Designing a minibinder against ADP-ribose pyrophosphatase

Target, ADP-ribose pyrophosphatase: MTDMPAPTINASDVRTTAFGDWISVDSRTVQLAGSQSMETHVVRFPAIALIVALDGDDLVLIRQFRFPPQSWVIEAPAGRVEPREDPARTAVRELREETGFQADKVELVGTLRISPHLSDETTYVYAATGLVPGPAHPDKGEFIQRFMVPRGNVRAMVREGRIVDAKTIAALAVCDVI

Starting binder: HKLSKDELRAKLKEVVKDNEFGLEFIDFMFDNDDFLKKMGFEDESLDEQIQFAKGLNEYEREFQREFGR

Predicted complex (target, then binder):
């Protein structure tokens, strides 16, 4: 699959528009046949590290208020990969910050494309085991609360619409929790 | 007419007085002015603000039923 021929497309300069500190849009004018042209856009996000953490048979989840849907969302712990940061280190850091857990074992299990029609966003999915509790330190301006559910209940929670975050559901599938 | 931030905070905490999750979130909201402004919460009527607080009680009760066992 990696050797597919790519079409040749003539494109003009890329223009980048920043929106706040972490979202940007790359735009370009693509010349079409005749005198027609079109604008194309790509939304840029930092990469995300997401952690499926198990303490025995208990899955670690968080609840967090999310402004776009203006609702409480049940999620696996996750966070942005900072510049020059290894995604594995991001996973360890975000797990501790959002839940207080340290993990003896953190393993990359897979990657996700969240909205490839719109964005280059990649989520790295980590599995974490051997959890050791400690204090959480969420970022200033975040309200995050950790809780635990038996892993055997999780498939029903997803099917019944109690867990609706797509990144979380996909990560749970990648890690064979559901 | 309009309550002060401290008066509003106290009024909403009375609505959620038996809900530790709600108490923590109300305190977080008012301790984090940027968060409060981002919600547009201060632009809501008092009735809407009270309904938000009552909603935290209903949310927590449903959360405990669904995830707390």
């Amino acid at each position: 699959m990696t050797d597919m021929p790519a079409p040749t497309i003539n494109a003009s300069d890329v223009r980048t528009t920043a929106f706040g500190d972490w979202i940007s849009v790359d735009s370009r004018t693509v010349q079409l046949a005749g005198s027609q042209s079109m604008e194309t856009h790509v939304v840029r996000f930092p990469a995300i590290a997401l952690i499926v953490a198990l303490d025995g048979d208990d899955l670690v989840l968080i609840r967090q208020f999310r402004f776009p849907p203006q609702s409480w969302v049940i999620e696996a712990p996750a966070g942005r990969v900072e510049p020059r940061e290894d995604p594995a280190r991001t996973a360890v850091r975000e797990l501790r910050e959002e839940t207080g857990f340290q993990a003896d074992k953190v393993e990359l299990v897979g990657t996700l494309r969240i909205s490839p029609h719109l964005s280059d966003e990649t989520t790295y999915v980590y599995a974490a085991t051997g959890l050791v509790p400690g204090p959480a330190h969420p970022d200033k301006g975040e309200f995050i609360q950790r809780f635990m559910v038996p892993r055997g209940n999780v498939r029903a929670m997803v099917r019944e619409g109690r867990i609706v975050d797509a990144k979380t559901i996909a990560a749970l599938a990648v890690c064979d929790v559901i | 007419h309009k309550l002060s931030k401290d008066e509003l905070r106290a009024k909403l905490k009375e609505v959620v007085k038996d809900n530790e999750f709600g108490l923590e979130f109300i305190d977080f909201m008012f301790d984090n002015d940027d968060f409060l402004k981002k919600m547009g919460f201060e632009d809501e009527s008092l009735d809407e603000q009270i309904q938000f607080a009552k909603g935290l009680n209903e949310y927590e009760r449903e959360f405990q039923r669904e995830f707390g066992r």

All structures and binding outcomes here are computer predictions, not measurements.

1. The binder takes three replacements: phenylalanine 25 to proline, phenylalanine 35 to tryptophan and lysine 38 to glutamate. The predicted interaction loses much of the starting design's strength. Originally, Phe25 rests against target Trp72 and Phe143, while Phe35 and Lys38 meet target Phe67. The mutant has no reliable pose, though proline plausibly disrupts the binder's second helix.

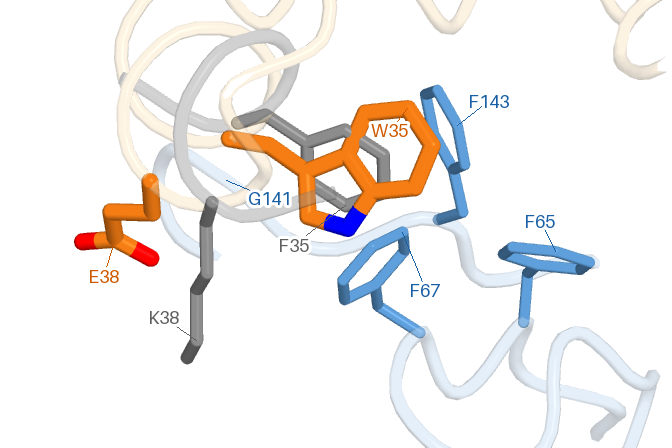
Phenylalanine 35 to tryptophan and lysine 38 to glutamate near target Phe65 and Phe67, with old side chains gray, new ones orange and target residues blue. Each close-up shows one of several predicted models, with close polar atoms joined by dashes; some don't hold up in repeat predictions, and the text doesn't count them.

2. With phenylalanine 21 to tryptophan, phenylalanine 25 to leucine and glutamate 66 to aspartate, predicted binding worsens sharply. In the current lead, still the starting design, Phe21 nestles among target Arg63, Trp72, Phe143 and Gln145, and Glu66 touches target Arg162. The mutant cannot be placed with confidence; resizing two neighboring rings may spoil their fit.

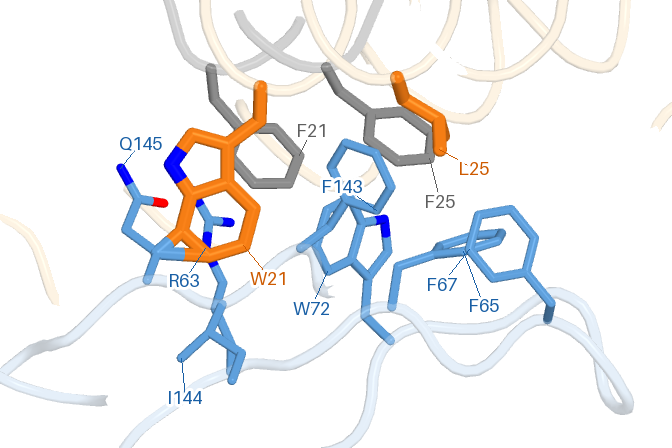
Phenylalanine 21 to tryptophan and phenylalanine 25 to leucine, with target Arg63, Trp72 and Phe143.

3. For asparagine 32 to histidine with lysine 38 to leucine, the computed verdict is weaker binding. His32 only grazes target Gly141. Leu38 still meets target Phe67, but binder Phe35 and Met39 lose that ring, suggesting that the third helix sits less well against it.

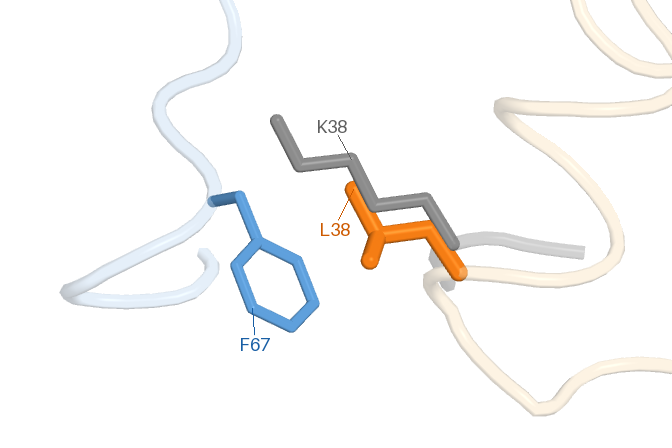
Lysine 38 to leucine beside target Phe67.

4. A binder bearing lysine 38 to phenylalanine, methionine 39 to valine and phenylalanine 63 to lysine likely forms a far looser complex. No dependable pose emerges. The first two replacements alter partners of target Phe67. The third removes a ring from target Arg63, Ile74 and Phe147, where a positive charge is probably unwelcome.

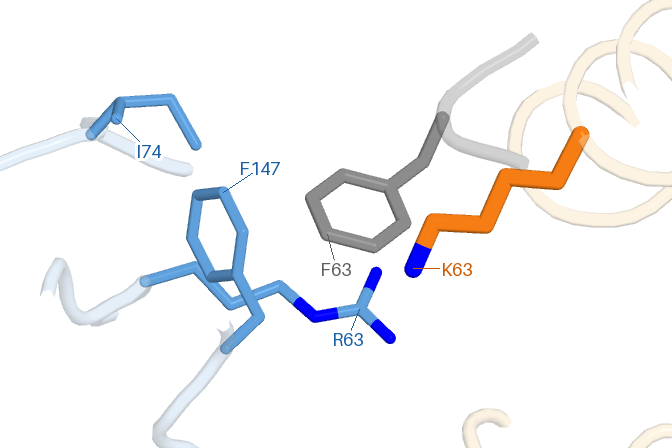
Phenylalanine 63 to lysine, overlaid on the earlier design's pose, with target Arg63, Ile74 and Phe147.

5. The mutant with phenylalanine 35 to leucine, tyrosine 59 to methionine and phenylalanine 63 to methionine loses a great deal of predicted strength. Its placement is uncertain. Three rings disappear, including Tyr59, which lies against target Arg63 and Trp72. All three substitutes are hydrophobic, so greasiness alone seems insufficient.

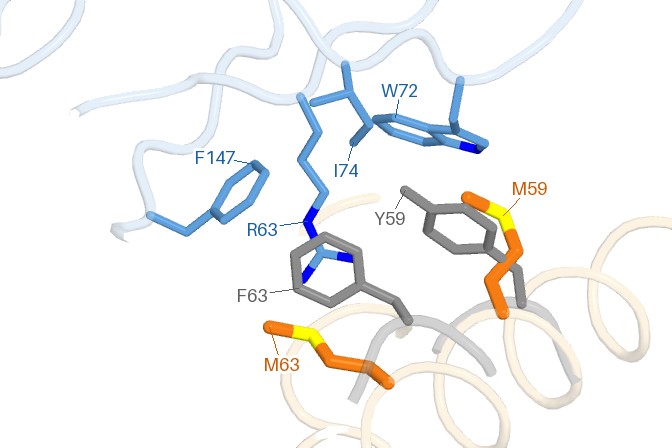
Tyrosine 59 and phenylalanine 63 to methionine, overlaid on the earlier design's pose, with target Arg63, Trp72, Ile74 and Phe147.

6. With glutamate 20 to aspartate, lysine 38 to alanine and glycine 68 to arginine, modelled binding worsens greatly. Position 20 stays off the target, Ala38 still reaches target Phe67, and Arg68 brushes target Met148. Binder Phe25 gains target Phe65, but binder Phe63 loses target Ile74 and Glu66 approaches target Glu160. Lost packing and repulsion between like charges may both contribute.

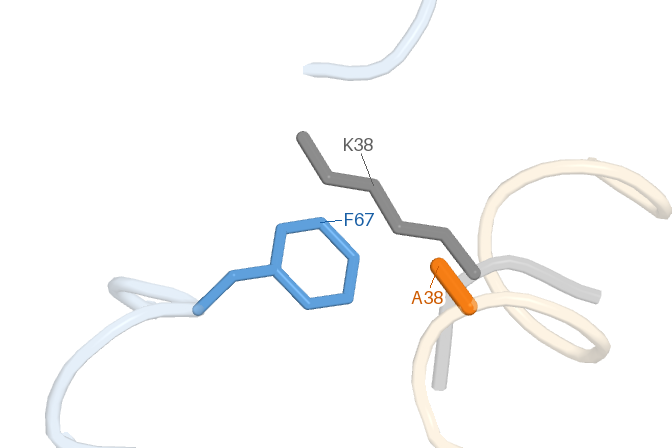
Lysine 38 to alanine beside target Phe67.

7. For phenylalanine 21 to glutamine with glutamate 60 to tyrosine, the computed verdict is much weaker binding. The model finds no convincing pose. Both original residues engage target Arg63, Phe21 by packing and Glu60 through a salt bridge, so the mutant probably gives up two holds on one arginine.

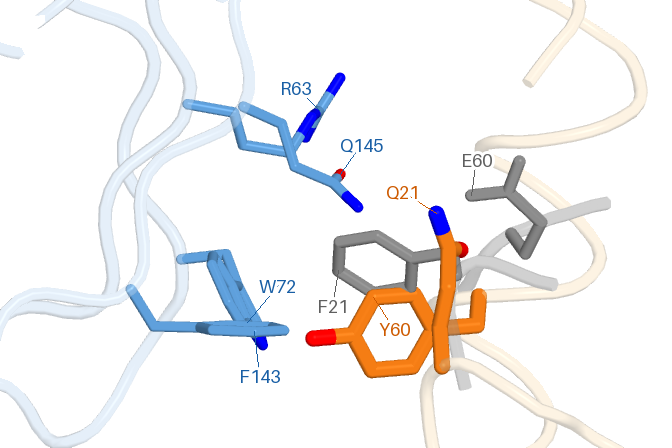
Phenylalanine 21 to glutamine and glutamate 60 to tyrosine, with target Arg63, Trp72 and Phe143.

8. With phenylalanine 28 to histidine and phenylalanine 35 to leucine, the complex is likely looser than the current lead's. His28 keeps target Glu142 and Phe143 but loses Gly141. Leu35 makes no lasting contact, perhaps lacking the ring's reach toward target Phe65 and Phe67. Elsewhere, binder Phe25 gains target Phe65, and binder Phe67 loses target Val149.

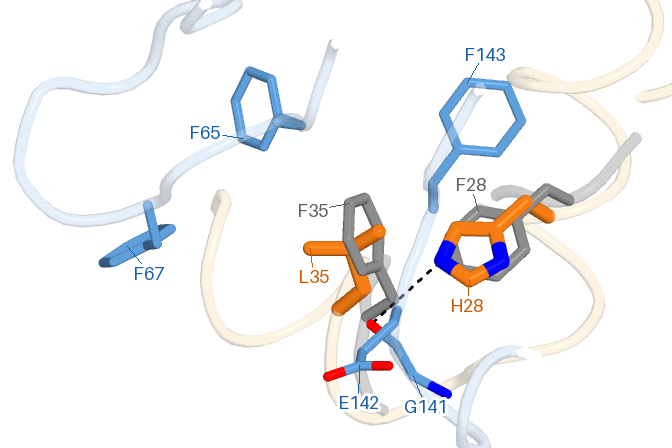
Phenylalanine 28 to histidine and phenylalanine 35 to leucine, with target Phe65, Phe67 and Gly141 through Phe143.

9. Combining lysine 38 to leucine, phenylalanine 63 to arginine and phenylalanine 67 to methionine costs much of the predicted strength. No trustworthy pose remains. Binder Phe67 normally fills a largely hydrophobic patch of target Ile74, Phe147, Val149, Met157, Arg162 and Ile163. Flexible methionine may fill it poorly, and the new arginine may repel target Arg63.

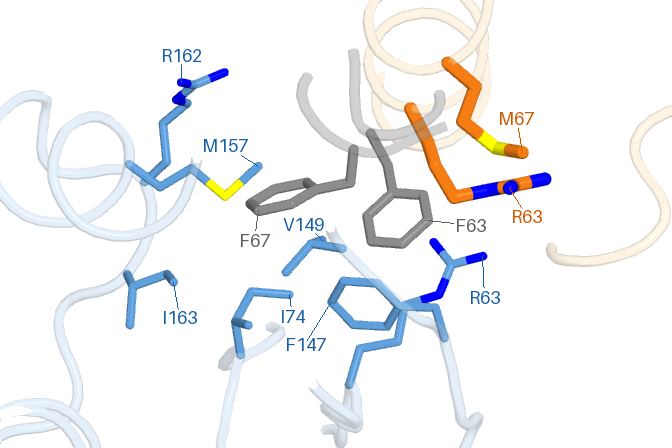
Phenylalanine 67 to methionine and phenylalanine 63 to arginine, overlaid on the earlier design's pose, with target Arg63, Ile74, Phe147 and Met157.

10. With methionine 39 to tyrosine and tyrosine 59 to tryptophan, predicted binding worsens steeply. Tyr39 adds target Phe65 to its contact with target Phe67, while Trp59 keeps target Trp72 but loses Arg63. That loss may matter, and larger rings do not guarantee a better fit.

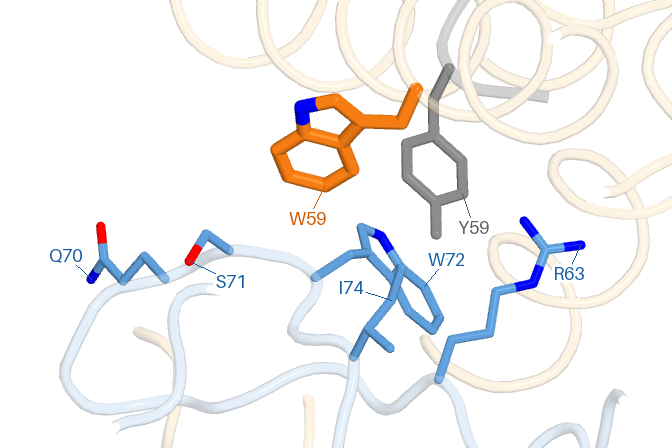
Tyrosine 59 to tryptophan near target Arg63 and Trp72.

11. For glutamate 66 to aspartate with arginine 69 to glutamine, the computed verdict is improved binding. Asp66 keeps its contact with target Arg162 and adds a hydrogen bond involving the backbone. Gln69 lightly touches target Met148 and Pro150, where arginine had no stable contact. Either could help secure the binder's tail, and both carry forward in the new lead.

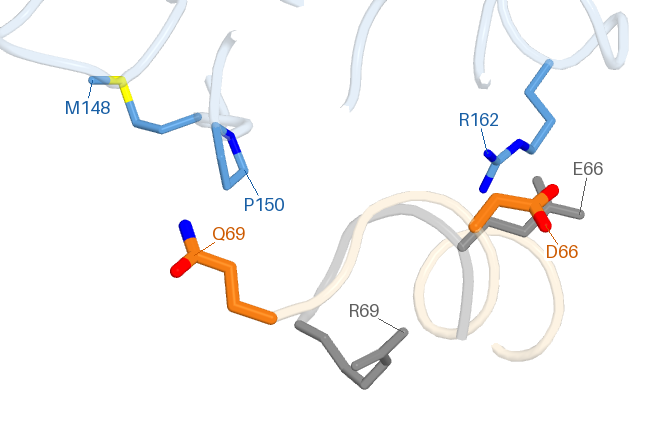
Glutamate 66 to aspartate and arginine 69 to glutamine, with target Met148, Pro150 and Arg162.

12. With phenylalanine 28 to histidine and glutamate 62 to glutamine, the complex is likely about as tight as the current lead's. His28 retains target Phe143 and hydrogen-bonds to the backbone of target Lys140 and Glu142, perhaps compensating for its smaller ring. Position 62 stays clear of the target, while binder Phe25 and Phe35 gain contacts. The lead is unchanged, but this tolerance casts suspicion on Leu35 in mutant 8.

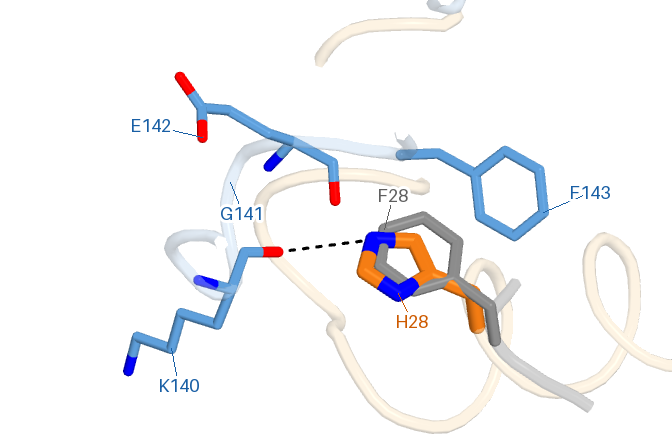
Phenylalanine 28 to histidine beside target Lys140 through Phe143.

13. The mutant with lysine 5 to arginine, aspartate 33 to proline and phenylalanine 41 to isoleucine gains predicted strength. None of these positions steadily touches the target before or after, so contacts do not explain the gain; an effect on the binder's own fold is possible. All three join the current lead.

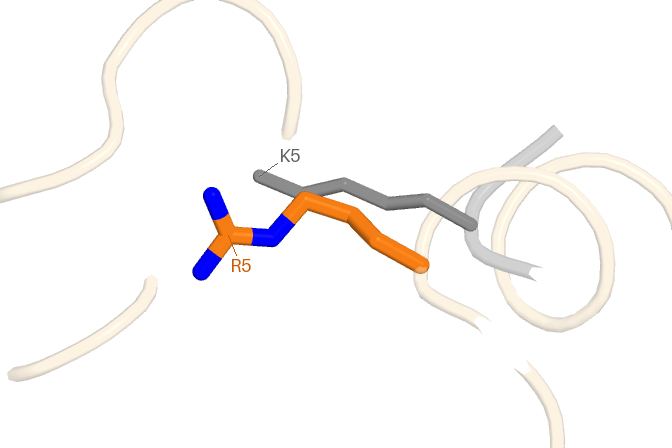
Lysine 5 to arginine, with no target residue close enough to draw.

14. With phenylalanine 21 to tyrosine, phenylalanine 28 to tyrosine and lysine 38 to arginine, modelled binding worsens. All three keep their partners. Tyr21 adds a hydrogen bond to target Trp72, and Tyr28 bonds to the backbone of target Gly141 and Glu142. The contacts do not account for the decline, although stripping water from hydroxyl groups can cost more than new bonds repay.

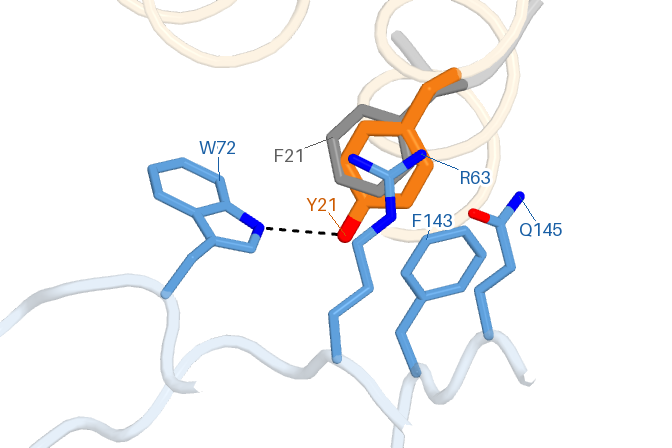
Phenylalanine 21 to tyrosine among target Arg63, Trp72, Phe143 and Gln145.

15. For methionine 39 to tryptophan with tyrosine 59 to glutamate, the computed verdict is far weaker binding. Glu59 forms a salt bridge with target Arg63 and still touches Trp72. Trp39 keeps target Phe67 but loses Phe65, which Met39 reaches in the current lead, and binder Phe21 loses target Gln145. The new charge pair apparently cannot offset the altered packing.

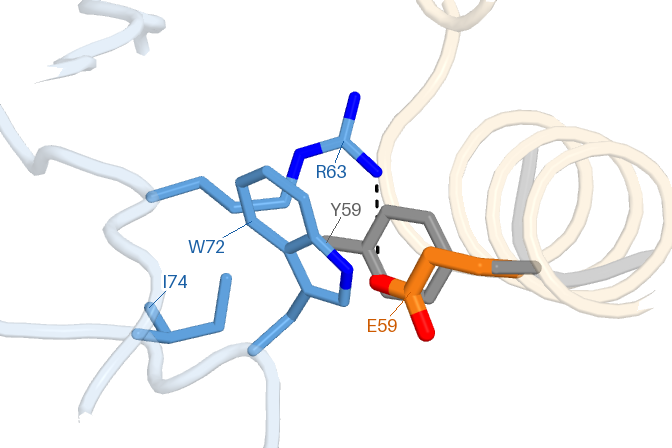
Tyrosine 59 to glutamate near target Arg63, Trp72 and Ile74.

16. A binder bearing phenylalanine 21 to glutamine, arginine 65 to lysine and phenylalanine 67 to tryptophan likely forms a much looser complex. Its pose is unresolved. Arg65 has no regular target partner, so the likelier causes are the ring lost beside target Trp72 and the extra bulk near target Ile74 and Phe147.

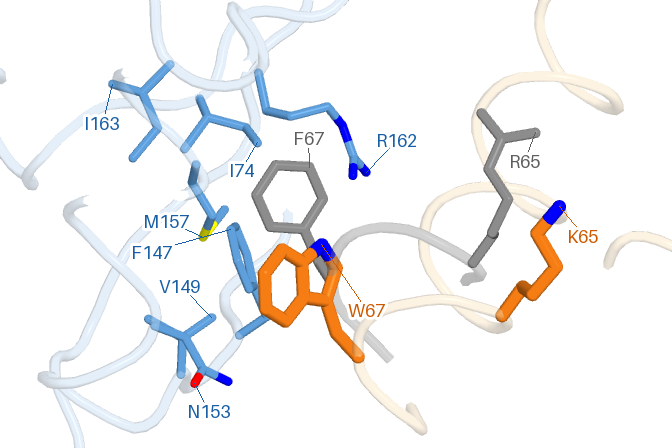
Phenylalanine 67 to tryptophan and arginine 65 to lysine, with target Ile74, Phe147, Met157 and Arg162.

17. Pairing phenylalanine 25 to leucine with aspartate 66 to glutamate sharply reduces predicted strength. Leu25 still touches target Trp72 and Phe143, and Glu66 keeps the salt bridge that Asp66 makes with target Arg162 in the current lead. Unchanged partners leave the drop unexplained, though leucine may match those rings poorly, and the second replacement undoes part of mutant 11.

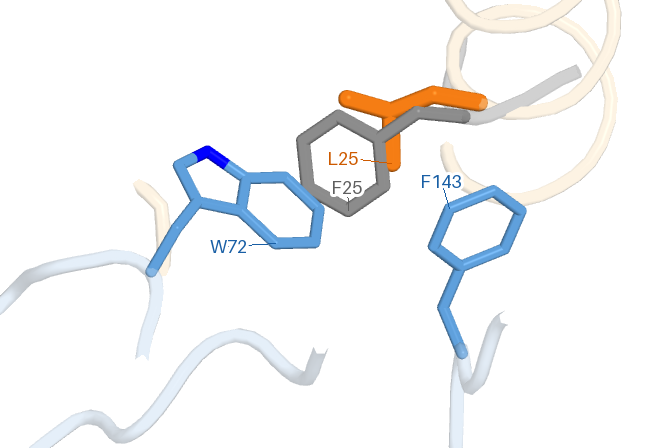
Phenylalanine 25 to leucine beside target Trp72 and Phe143.

18. With phenylalanine 25 to leucine, lysine 38 to glutamate and tyrosine 59 to arginine, predicted binding worsens drastically. No credible pose is found. Target Trp72 loses two aromatic partners, Arg59 may repel target Arg63, and Glu38 reverses the charge beside target Phe67.

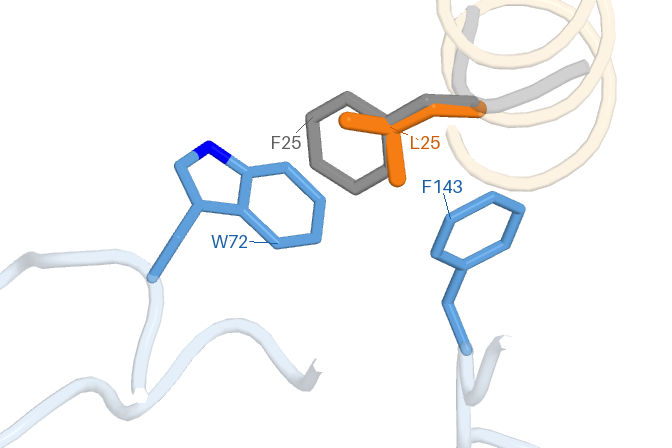
Phenylalanine 25 to leucine, overlaid on the earlier design's pose, with target Trp72 and Phe143.

The best design is mutant 13, which carries Arg5, Pro33, Ile41, Asp66 and Gln69. It is predicted to bind far better than the starting design, with a confidently modelled interface.

Final binder: HKLSRDELRAKLKEVVKDNEFGLEFIDFMFDNPDFLKKMGIEDESLDEQIQFAKGLNEYEREFQRDFGQ

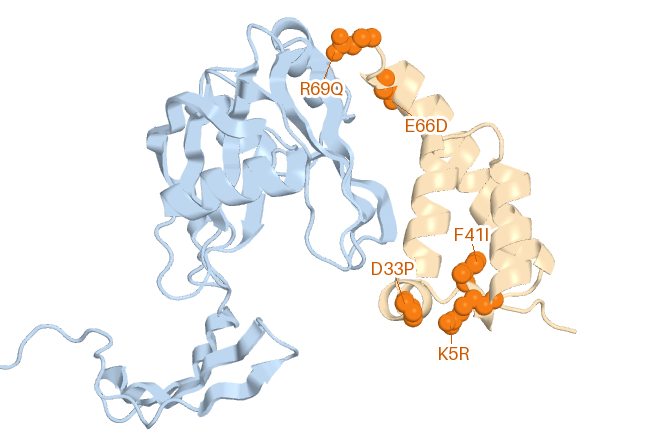
The final complex, with the target pale blue, the binder pale orange and side chains that differ from the start as orange spheres.

Against this target, the predictions favor keeping the original aromatic side chains. Binder Phe21, Phe25 and Tyr59 gather around target Trp72, supported by Leu56, while Phe21, Glu24, Phe25 and Phe28 cover target Phe143. Binder Phe63 and Phe67 occupy the hydrophobic surface around target Ile74 and Phe147. Binder Phe35, Lys38 and Met39 surround target Phe67, and every mutant altering one of these three fares worse. Position 28 appears more forgiving and can accept histidine.

Among polar contacts, the predictions favor acids facing the target's arginines, with Glu60 at Arg63 and Asp66 at Arg162, and a Gln69 that hydrogen-bonds to the backbone of target Met148 in the final model. They argue against proline or leucine at binder position 25, charges at 59 or 63, and larger or non-aromatic substitutes for the central rings. Since every mutant combines replacements, these preferences are inferences from groups of changes.